Client: The target is a sulfotransferase family protein from Marinicauda salina.

Target sequence: MNRFLFILSPPNSGSTALIRLLQTSANTSILKSRKGEGQFVLGAAPFLLYNSLNSKKIIPWRFIKMCWMGSWDTSKNVLVEKTPGNLFRVEELEEWFRPANYIISIRDPYAFSEGLIRRHYKHKSYTWAAQFWIKFARYQKENIELLGRKAVSTRYEDFTDQPAELVRALRKQIDMLDDIDYRRSMKVHSLDGSVERPLTNLNDKQIARLSPEQIAEITRVLSREPELLDYFGYELMD

Starting minibinder: SYDEIFGQFTDEDFEMIAEVLTDIVDDIMDDPEARKKNIVALKGLLFMLENADQSKPNIRFLKRVVKKLIKRLEAAQ

Predicted starting complex, target first:
Amino acid sequence: MNRFLFILSPPNSGSTALIRLLQTSANTSILKSRKGEGQFVLGAAPFLLYNSLNSKKIIPWRFIKMCWMGSWDTSKNVLVEKTPGNLFRVEELEEWFRPANYIISIRDPYAFSEGLIRRHYKHKSYTWAAQFWIKFARYQKENIELLGRKAVSTRYEDFTDQPAELVRALRKQIDMLDDIDYRRSMKVHSLDGSVERPLTNLNDKQIARLSPEQIAEITRVLSREPELLDYFGYELMD
Amino acid sequence: SYDEIFGQFTDEDFEMIAEVLTDIVDDIMDDPEARKKNIVALKGLLFMLENADQSKPNIRFLKRVVKKLIKRLEAAQ
Repeated sequence: MNRFLFILSPPNSGSTALIRLLQTSANTSILKSRKGEGQFVLGAAPFLLYNSLNSKKIIPWRFIKMCWMGSWDTSKNVLVEKTPGNLFRVEELEEWFRPANYIISIRDPYAFSEGLIRRHYKHKSYTWAAQFWIKFARYQKENIELLGRKAVSTRYEDFTDQPAELVRALRKQIDMLDDIDYRRSMKVHSLDGSVERPLTNLNDKQIARLSPEQIAEITRVLSREPELLDYFGYELMD
Repeated sequence: SYDEIFGQFTDEDFEMIAEVLTDIVDDIMDDPEARKKNIVALKGLLFMLENADQSKPNIRFLKRVVKKLIKRLEAAQ
């Protein structure tokens, strides 16, 4: 019997590295679609890729599941899926995909905001980016509470700086992942051509690209949600 | 309903979807098993489009794209 493993991760929060980690196991099936994401599976793309930040989309999950089951190597015990929008729809995932486990991730809001604007939404403000961090963080907090022992939660900073802790937690929850090997070199670029590199925390480099005014803009938004930052162990920047 | 699902899409969304579907077909053309599985998936998508509001130009547009992609994949088999 197959087990589903969903990576629930906002964009720009290191989920490609999580895919690469899981890929070291002989017991996992990673989708061959771009970035290992189910939203790039041909039949699923129309319904998942569009408007990925919309938490209220109507998803034809029976059809999506059929497409993903056709794409996975179902001889593997653990079928892995990552699509950022899935973090909005955990109750639907629980309905359509059983049994399932989850990896819940989040990243420092300043580094997240820098990456979101620079890579995807250059015409949006850092206010807008910080507001989306709050939206993602609220969902991830609710997801952690809802999923309980089905989920392993981590921060990008913790995963990149101390990957052994994440691996230990995954092995404990999912026996079939005993063979994960985080020490193998991992590629950090998605489609540029392959260069093997160690996993590296890029927060300092990305945060250094923000001006003091941009940092203040993000802080102003985040200061409205001190409980949420405390929950994930993040601090405001001055 | 299919009308409700497709009613969520803007004109730009239909265009982006058509481009993404085409790019994915291009990526899998050299994999016979992927071609076979994706023919099934595209026929499922075509069925949904055929059961949506045919008076909508964007539904007709996406149907044409999907039919063309199915033909490309079948010809490579």

Consultant: All the structures and binding effects here are computed, and none is measured.

Client: The first step is F9Y+D31E+L42Y. Binder F9 touches target F47 and Y50, D31 has no steady partner, and binder L42 meets the target's own L42. Does the variant retain less affinity than the starting parent?

Consultant: Yes, far less is predicted, so the parent stays. No reliable pose emerges. Tyrosine may crowd the leucine pair, but these mutations can't be judged separately.

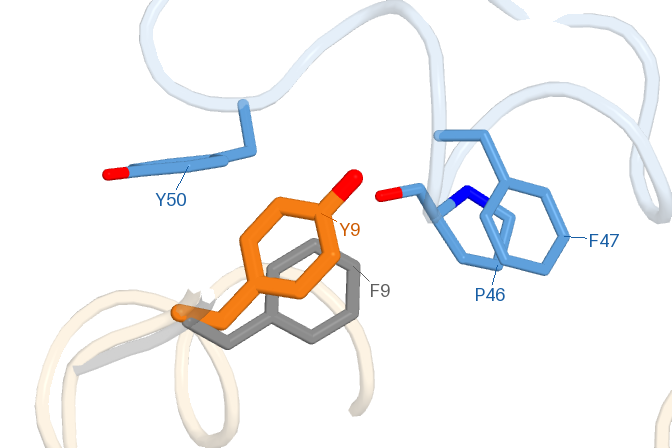
F9Y laid onto the earlier pose near target P46, F47 and Y50, with the old side chain gray, the new orange and target residues blue. The close-ups each come from a single predicted structure, whose polar contacts are dashed; the text follows the consensus of the predictions, so the two can differ.

Client: Binder D27, in helix 2, forms a salt bridge with target R34. Does D27E undermine the parent?

Consultant: No, predicted binding keeps pace, and we keep D27. Glutamate preserves the bridge, suggesting that either acid can reach this arginine.

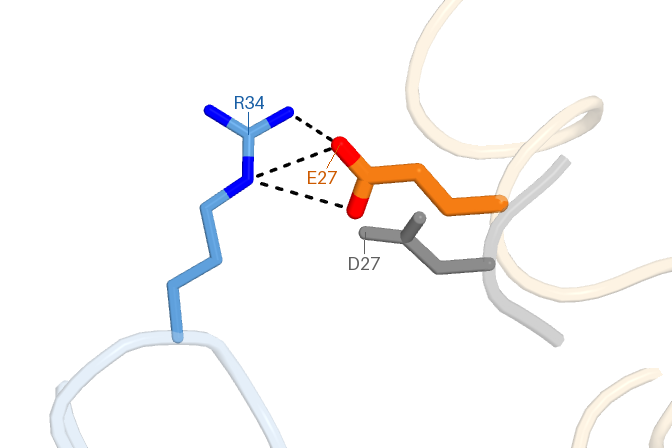
D27E beside target R34.

Client: Binder E4, F6 and V20 touch target I58, F47 and L49, respectively. Does E4D+F6V+V20L improve complementarity?

Consultant: No, predicted binding worsens sharply, and the variant is dropped. Its placement is uncertain, so losing the aromatic contact with target F47 is only a possible cause.

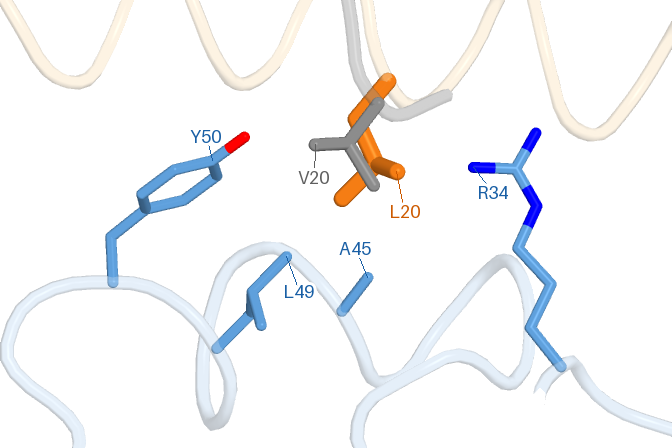
V20L with target R34, A45, L49 and Y50.

Client: Binder A41, in helix 3, grazes target G43, F63 and C67. Does A41Q leave affinity intact?

Consultant: Predicted affinity actually rises greatly, making this the parent. Glutamine rests against target G43 and C67 and hydrogen-bonds to their backbones and to S71. Its amide probably satisfies polar groups that alanine cannot.

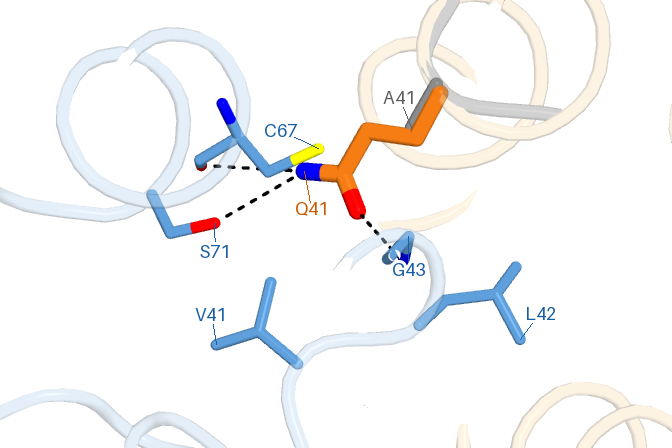
A41Q with target G43, C67 and S71.

Client: Binder I5 touches target F47 and P60, Q8 hydrogen-bonds to Y50 and the I58 backbone, and the two L42 residues meet. Does I5V+Q8M+L42F make a stronger partner?

Consultant: No, a far weaker one is predicted, so the parent stands. The binder docks differently, with V5 and M8 against target M66, M8's backbone bonded to R62, and F42 on P46. Together, the mutations apparently disfavor the original fit.

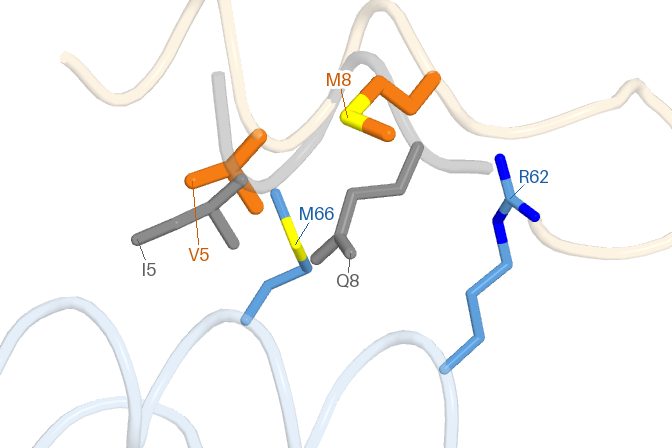
Q8M and I5V near target R62 and M66, with the old binder laid onto the new pose.

Client: Binder E4 touches target I58, V20 touches L49, and Q41 bonds to G43, C67 and S71. Does E4W+V20L+Q41L retain less affinity?

Consultant: Yes, much less in the prediction, and it is set aside. W4 still meets target I58 and L20 adds A45, but L41 merely touches C67. Losing the amide's hydrogen bonds plausibly contributes.

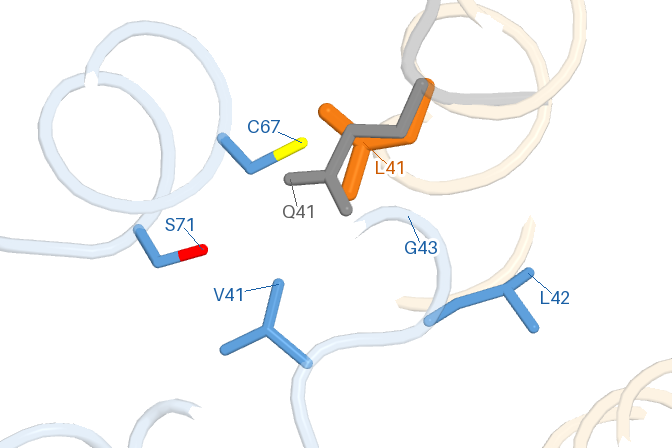
Q41L with target G43, C67 and S71.

Client: Binder F9 lies against target F47 and Y50, M16 against Y50, and Q41 keeps its hydrogen bonds. Does F9Y+M16Q+Q41A undermine the parent?

Consultant: Yes, predicted binding falls steeply, and the parent stays. Y9 bonds to the backbone of target P46 and F47, and Q16 to Y50. These apparently cannot offset restoring alanine at 41, which undoes the earlier gain's contacts.

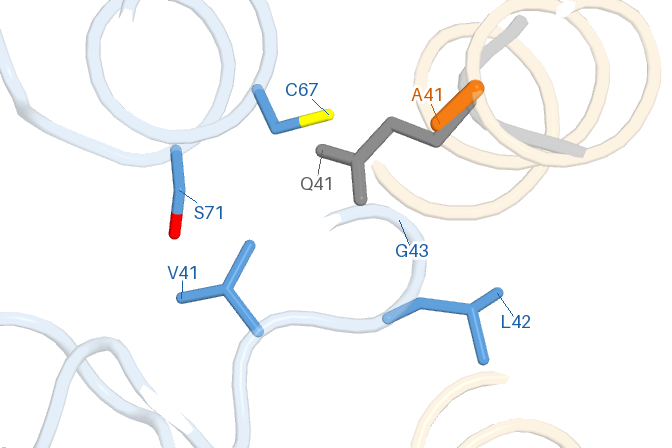
Q41A with target G43, C67 and S71.

Client: Does Q41H alone, replacing the amide bonded to target G43, C67 and S71, improve complementarity?

Consultant: No, modelled binding is far worse, so Q41 remains. Histidine touches target C67 without hydrogen bonding. Polarity alone seems insufficient: glutamine's reach and flexibility probably matter.

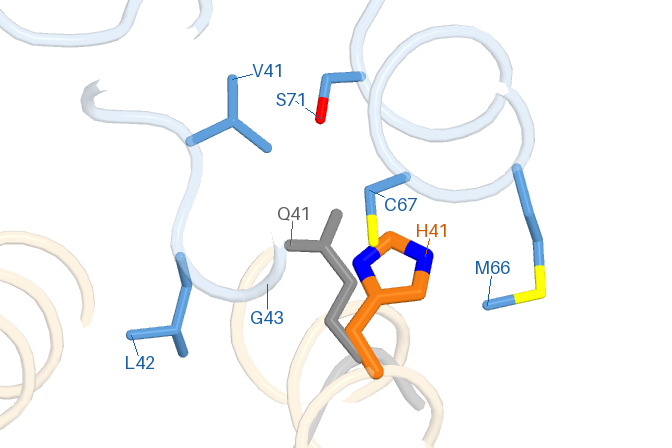
Q41H with target G43, M66, C67 and S71.

Client: In helix 2, binder I17 touches target P46, and L21 touches L42 and P46. Does I17P+L21I leave affinity intact?

Consultant: No, predicted affinity drops heavily, and neither is kept. The contacts persist, so they don't explain it. Proline, lacking a backbone NH, may disturb the helix.

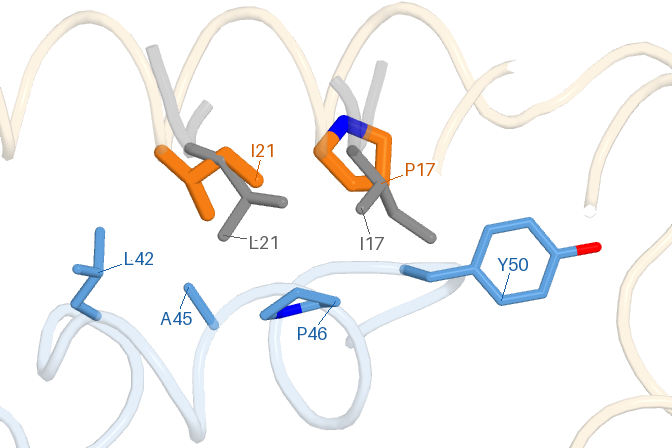
L21I and I17P with target L42, A45, P46 and Y50.

Client: Binder Q8 bonds to target Y50 and I58, D23 skims R34, and N38 touches target L42. Does Q8K+D23E+N38T make a stronger partner?

Consultant: No, a much weaker one is expected, so we discard it. The pose changes: K8 meets target M66 and bonds through its backbone to R62, while E23 and T38 lack steady partners. Losing Q8's bonds may help dislodge it.

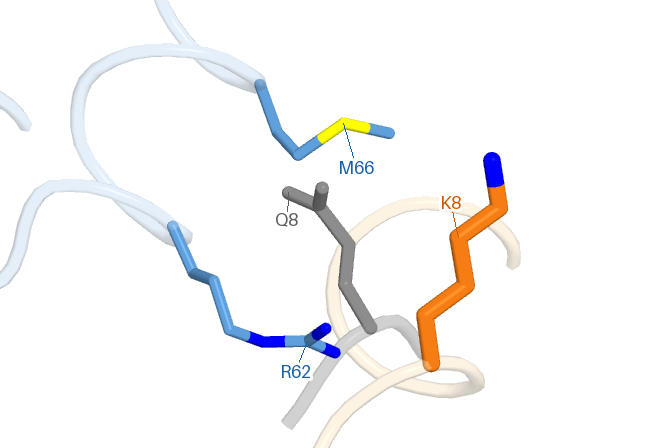
Q8K near target R62 and M66, with the old binder laid onto the new pose.

Client: Binder F6 touches target F47, Q8 bonds to Y50 and I58, and M48 contacts F47, P60 and F63. Does F6S+Q8L+M48N retain less affinity?

Consultant: Yes, far less is computed, and the parent holds. The binder shifts, S6 and L8 have no steady contact, and N48 keeps only target F47. Small polar side chains probably cover this hydrophobic patch poorly.

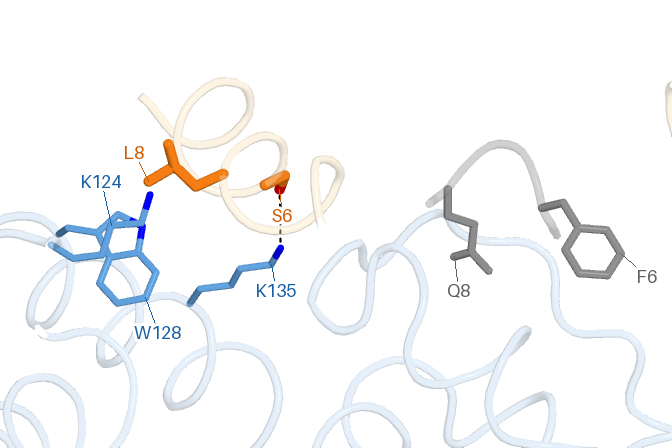
Q8L and F6S with target K124, W128 and K135, the old binder laid onto the new pose.

Client: Binder Q8 and Q41 make those same hydrogen bonds, and L42 meets target L42. Does Q8L+Q41I+L42W undermine the parent?

Consultant: Yes, severely in the prediction, so it goes no further. There is no dependable pose to interpret, though removing both amides and adding a bulky ring could each hurt.

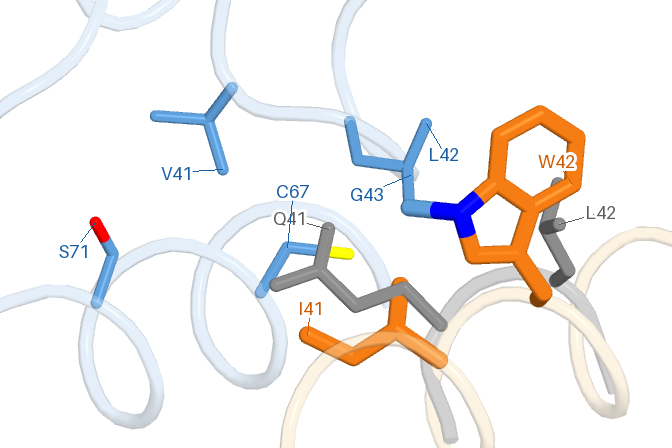
Q41I and L42W with target L42, G43, C67 and S71.

Client: Binder V20 touches target L49, and K37, in helix 3, bonds to the G70 backbone. Does V20T+K37N improve complementarity?

Consultant: Yes, predicted binding improves, and this becomes the parent. N37 hydrogen-bonds to target S71, while T20 only brushes A45 and L49, and binder Q8 loses target Y50. The shorter amide may suit the serine, but neither mutation is tested alone.

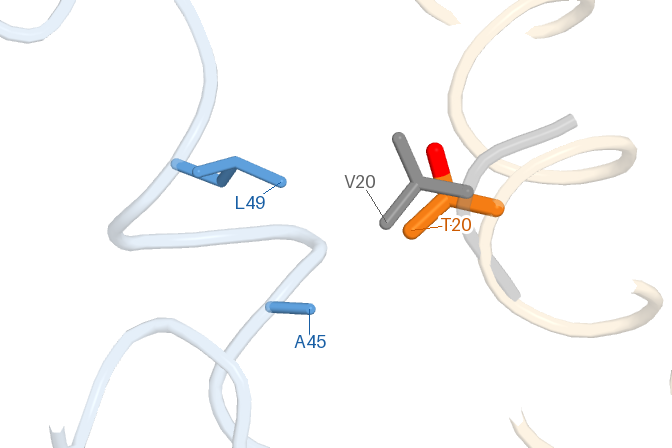
V20T with target A45 and L49.

Client: Binder Q8 still bonds to the target's I58 backbone, and D13 touches Y50. Does Q8R+D13V leave affinity intact?

Consultant: No, computed affinity drops markedly, so both are rejected. R8 touches target I58 without the hydrogen bond, and V13 hardly reaches Y50. Positive charge near target K57 may also be unwelcome.

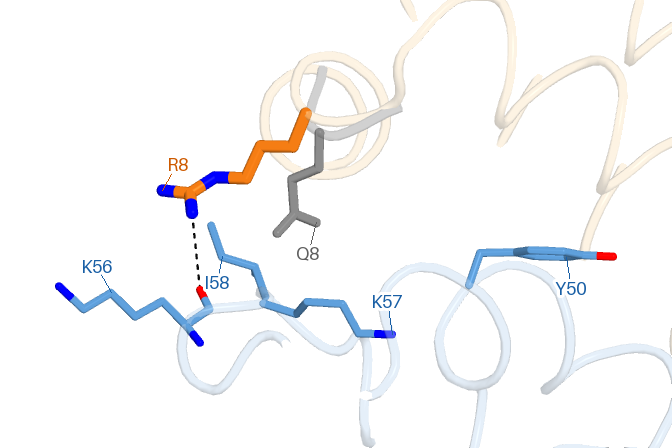
Q8R with target Y50, K56, K57 and I58.

Client: Binder I5, in helix 1, sits against target F47 and P60. Does I5S make a stronger partner?

Consultant: No, a weaker one is predicted, so I5 stays. Serine keeps target F47 but loses P60, probably being too small and polar to span both rings.

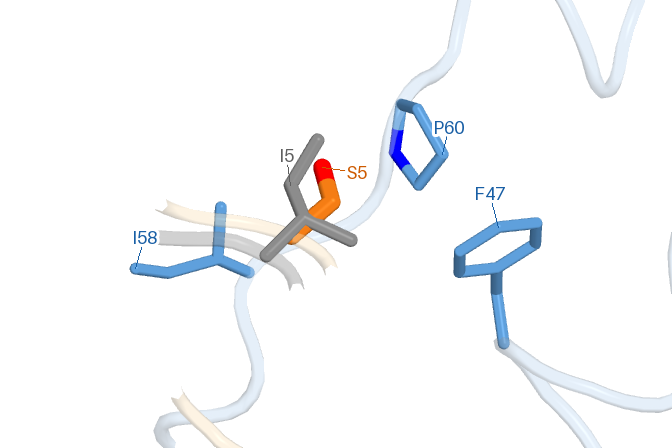
I5S with target F47, I58 and P60.

Client: Binder F9, in the first loop, touches target F47 and Y50, and L21 touches L42 and P46. Does F9L+L21S retain less affinity?

Consultant: Yes, far less is predicted, leaving the parent unchanged. L9 only grazes target P46 and K57, and S21 scarcely meets target L42, which binder V25 also loses. Reduced hydrophobic burial is the likely cost.

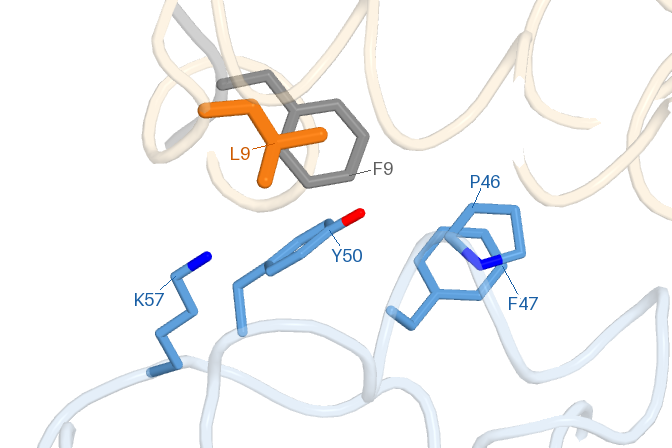
F9L with target P46, F47, Y50 and K57.

Client: Binder M16 now has no steady partner, while I24 and N38 touch target L42. Does M16E+I24L+N38G undermine the parent?

Consultant: No, it builds on it, with better predicted binding, and is adopted. E16 lies against target Y50 and bonds to it through the binder's backbone. L24 spans target R34, F40 and L42, G38 makes only slight contact, and N37 trades target S71 for the G70 backbone. Broader packing may explain the gain, though no mutation is isolated.

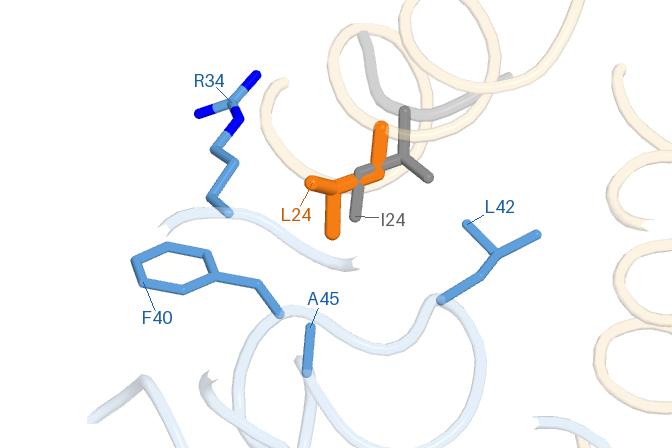
I24L with target R34, F40, L42 and A45.

Client: Which design is best overall?

Consultant: That last one, carrying M16E+V20T+I24L+K37N+N38G+A41Q. Its modelled interface is confident, and its predicted binding far exceeds the start's.

Final sequence: SYDEIFGQFTDEDFEEIAETLTDLVDDIMDDPEARKNGIVQLKGLLFMLENADQSKPNIRFLKRVVKKLIKRLEAAQ

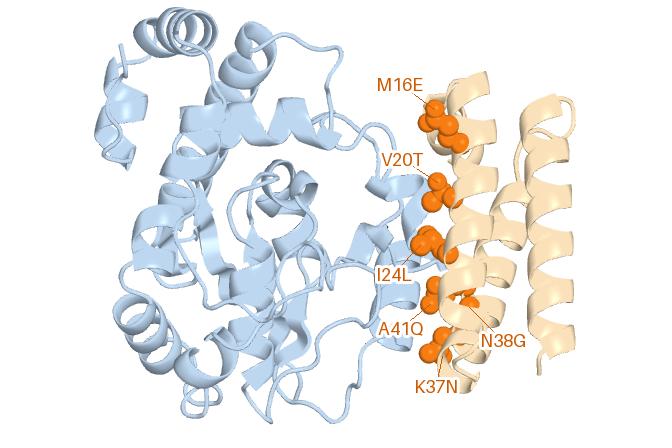
The final complex, with the target pale blue, the binder pale orange and side chains that differ from the start as orange spheres.

Client: What does this target want from a binder?

Consultant: Most clearly, the predictions favor glutamine at binder position 41, hydrogen-bonding to target S71 and the G43 backbone. Alanine and histidine both fare far worse there.

They also favor hydrophobic cover: binder I5, F6, F9, L45 and M48 around target F47, and I17, L21, L24, V25 and L42 over target L42 and P46. Among these, only I5 is tested alone.

At the polar contacts, the best model has binder Q8 and N37 bonding to the target backbone at I58 and G70, and E16's backbone and T20 bonding to Y50. Either acid at binder 27 pairs with target R34.

The predictions argue against serine at binder 5. Less certainly, since these come in combinations, they discourage replacing Q8, shrinking the other hydrophobic side chains, an aromatic at binder 42, and proline in helix 2.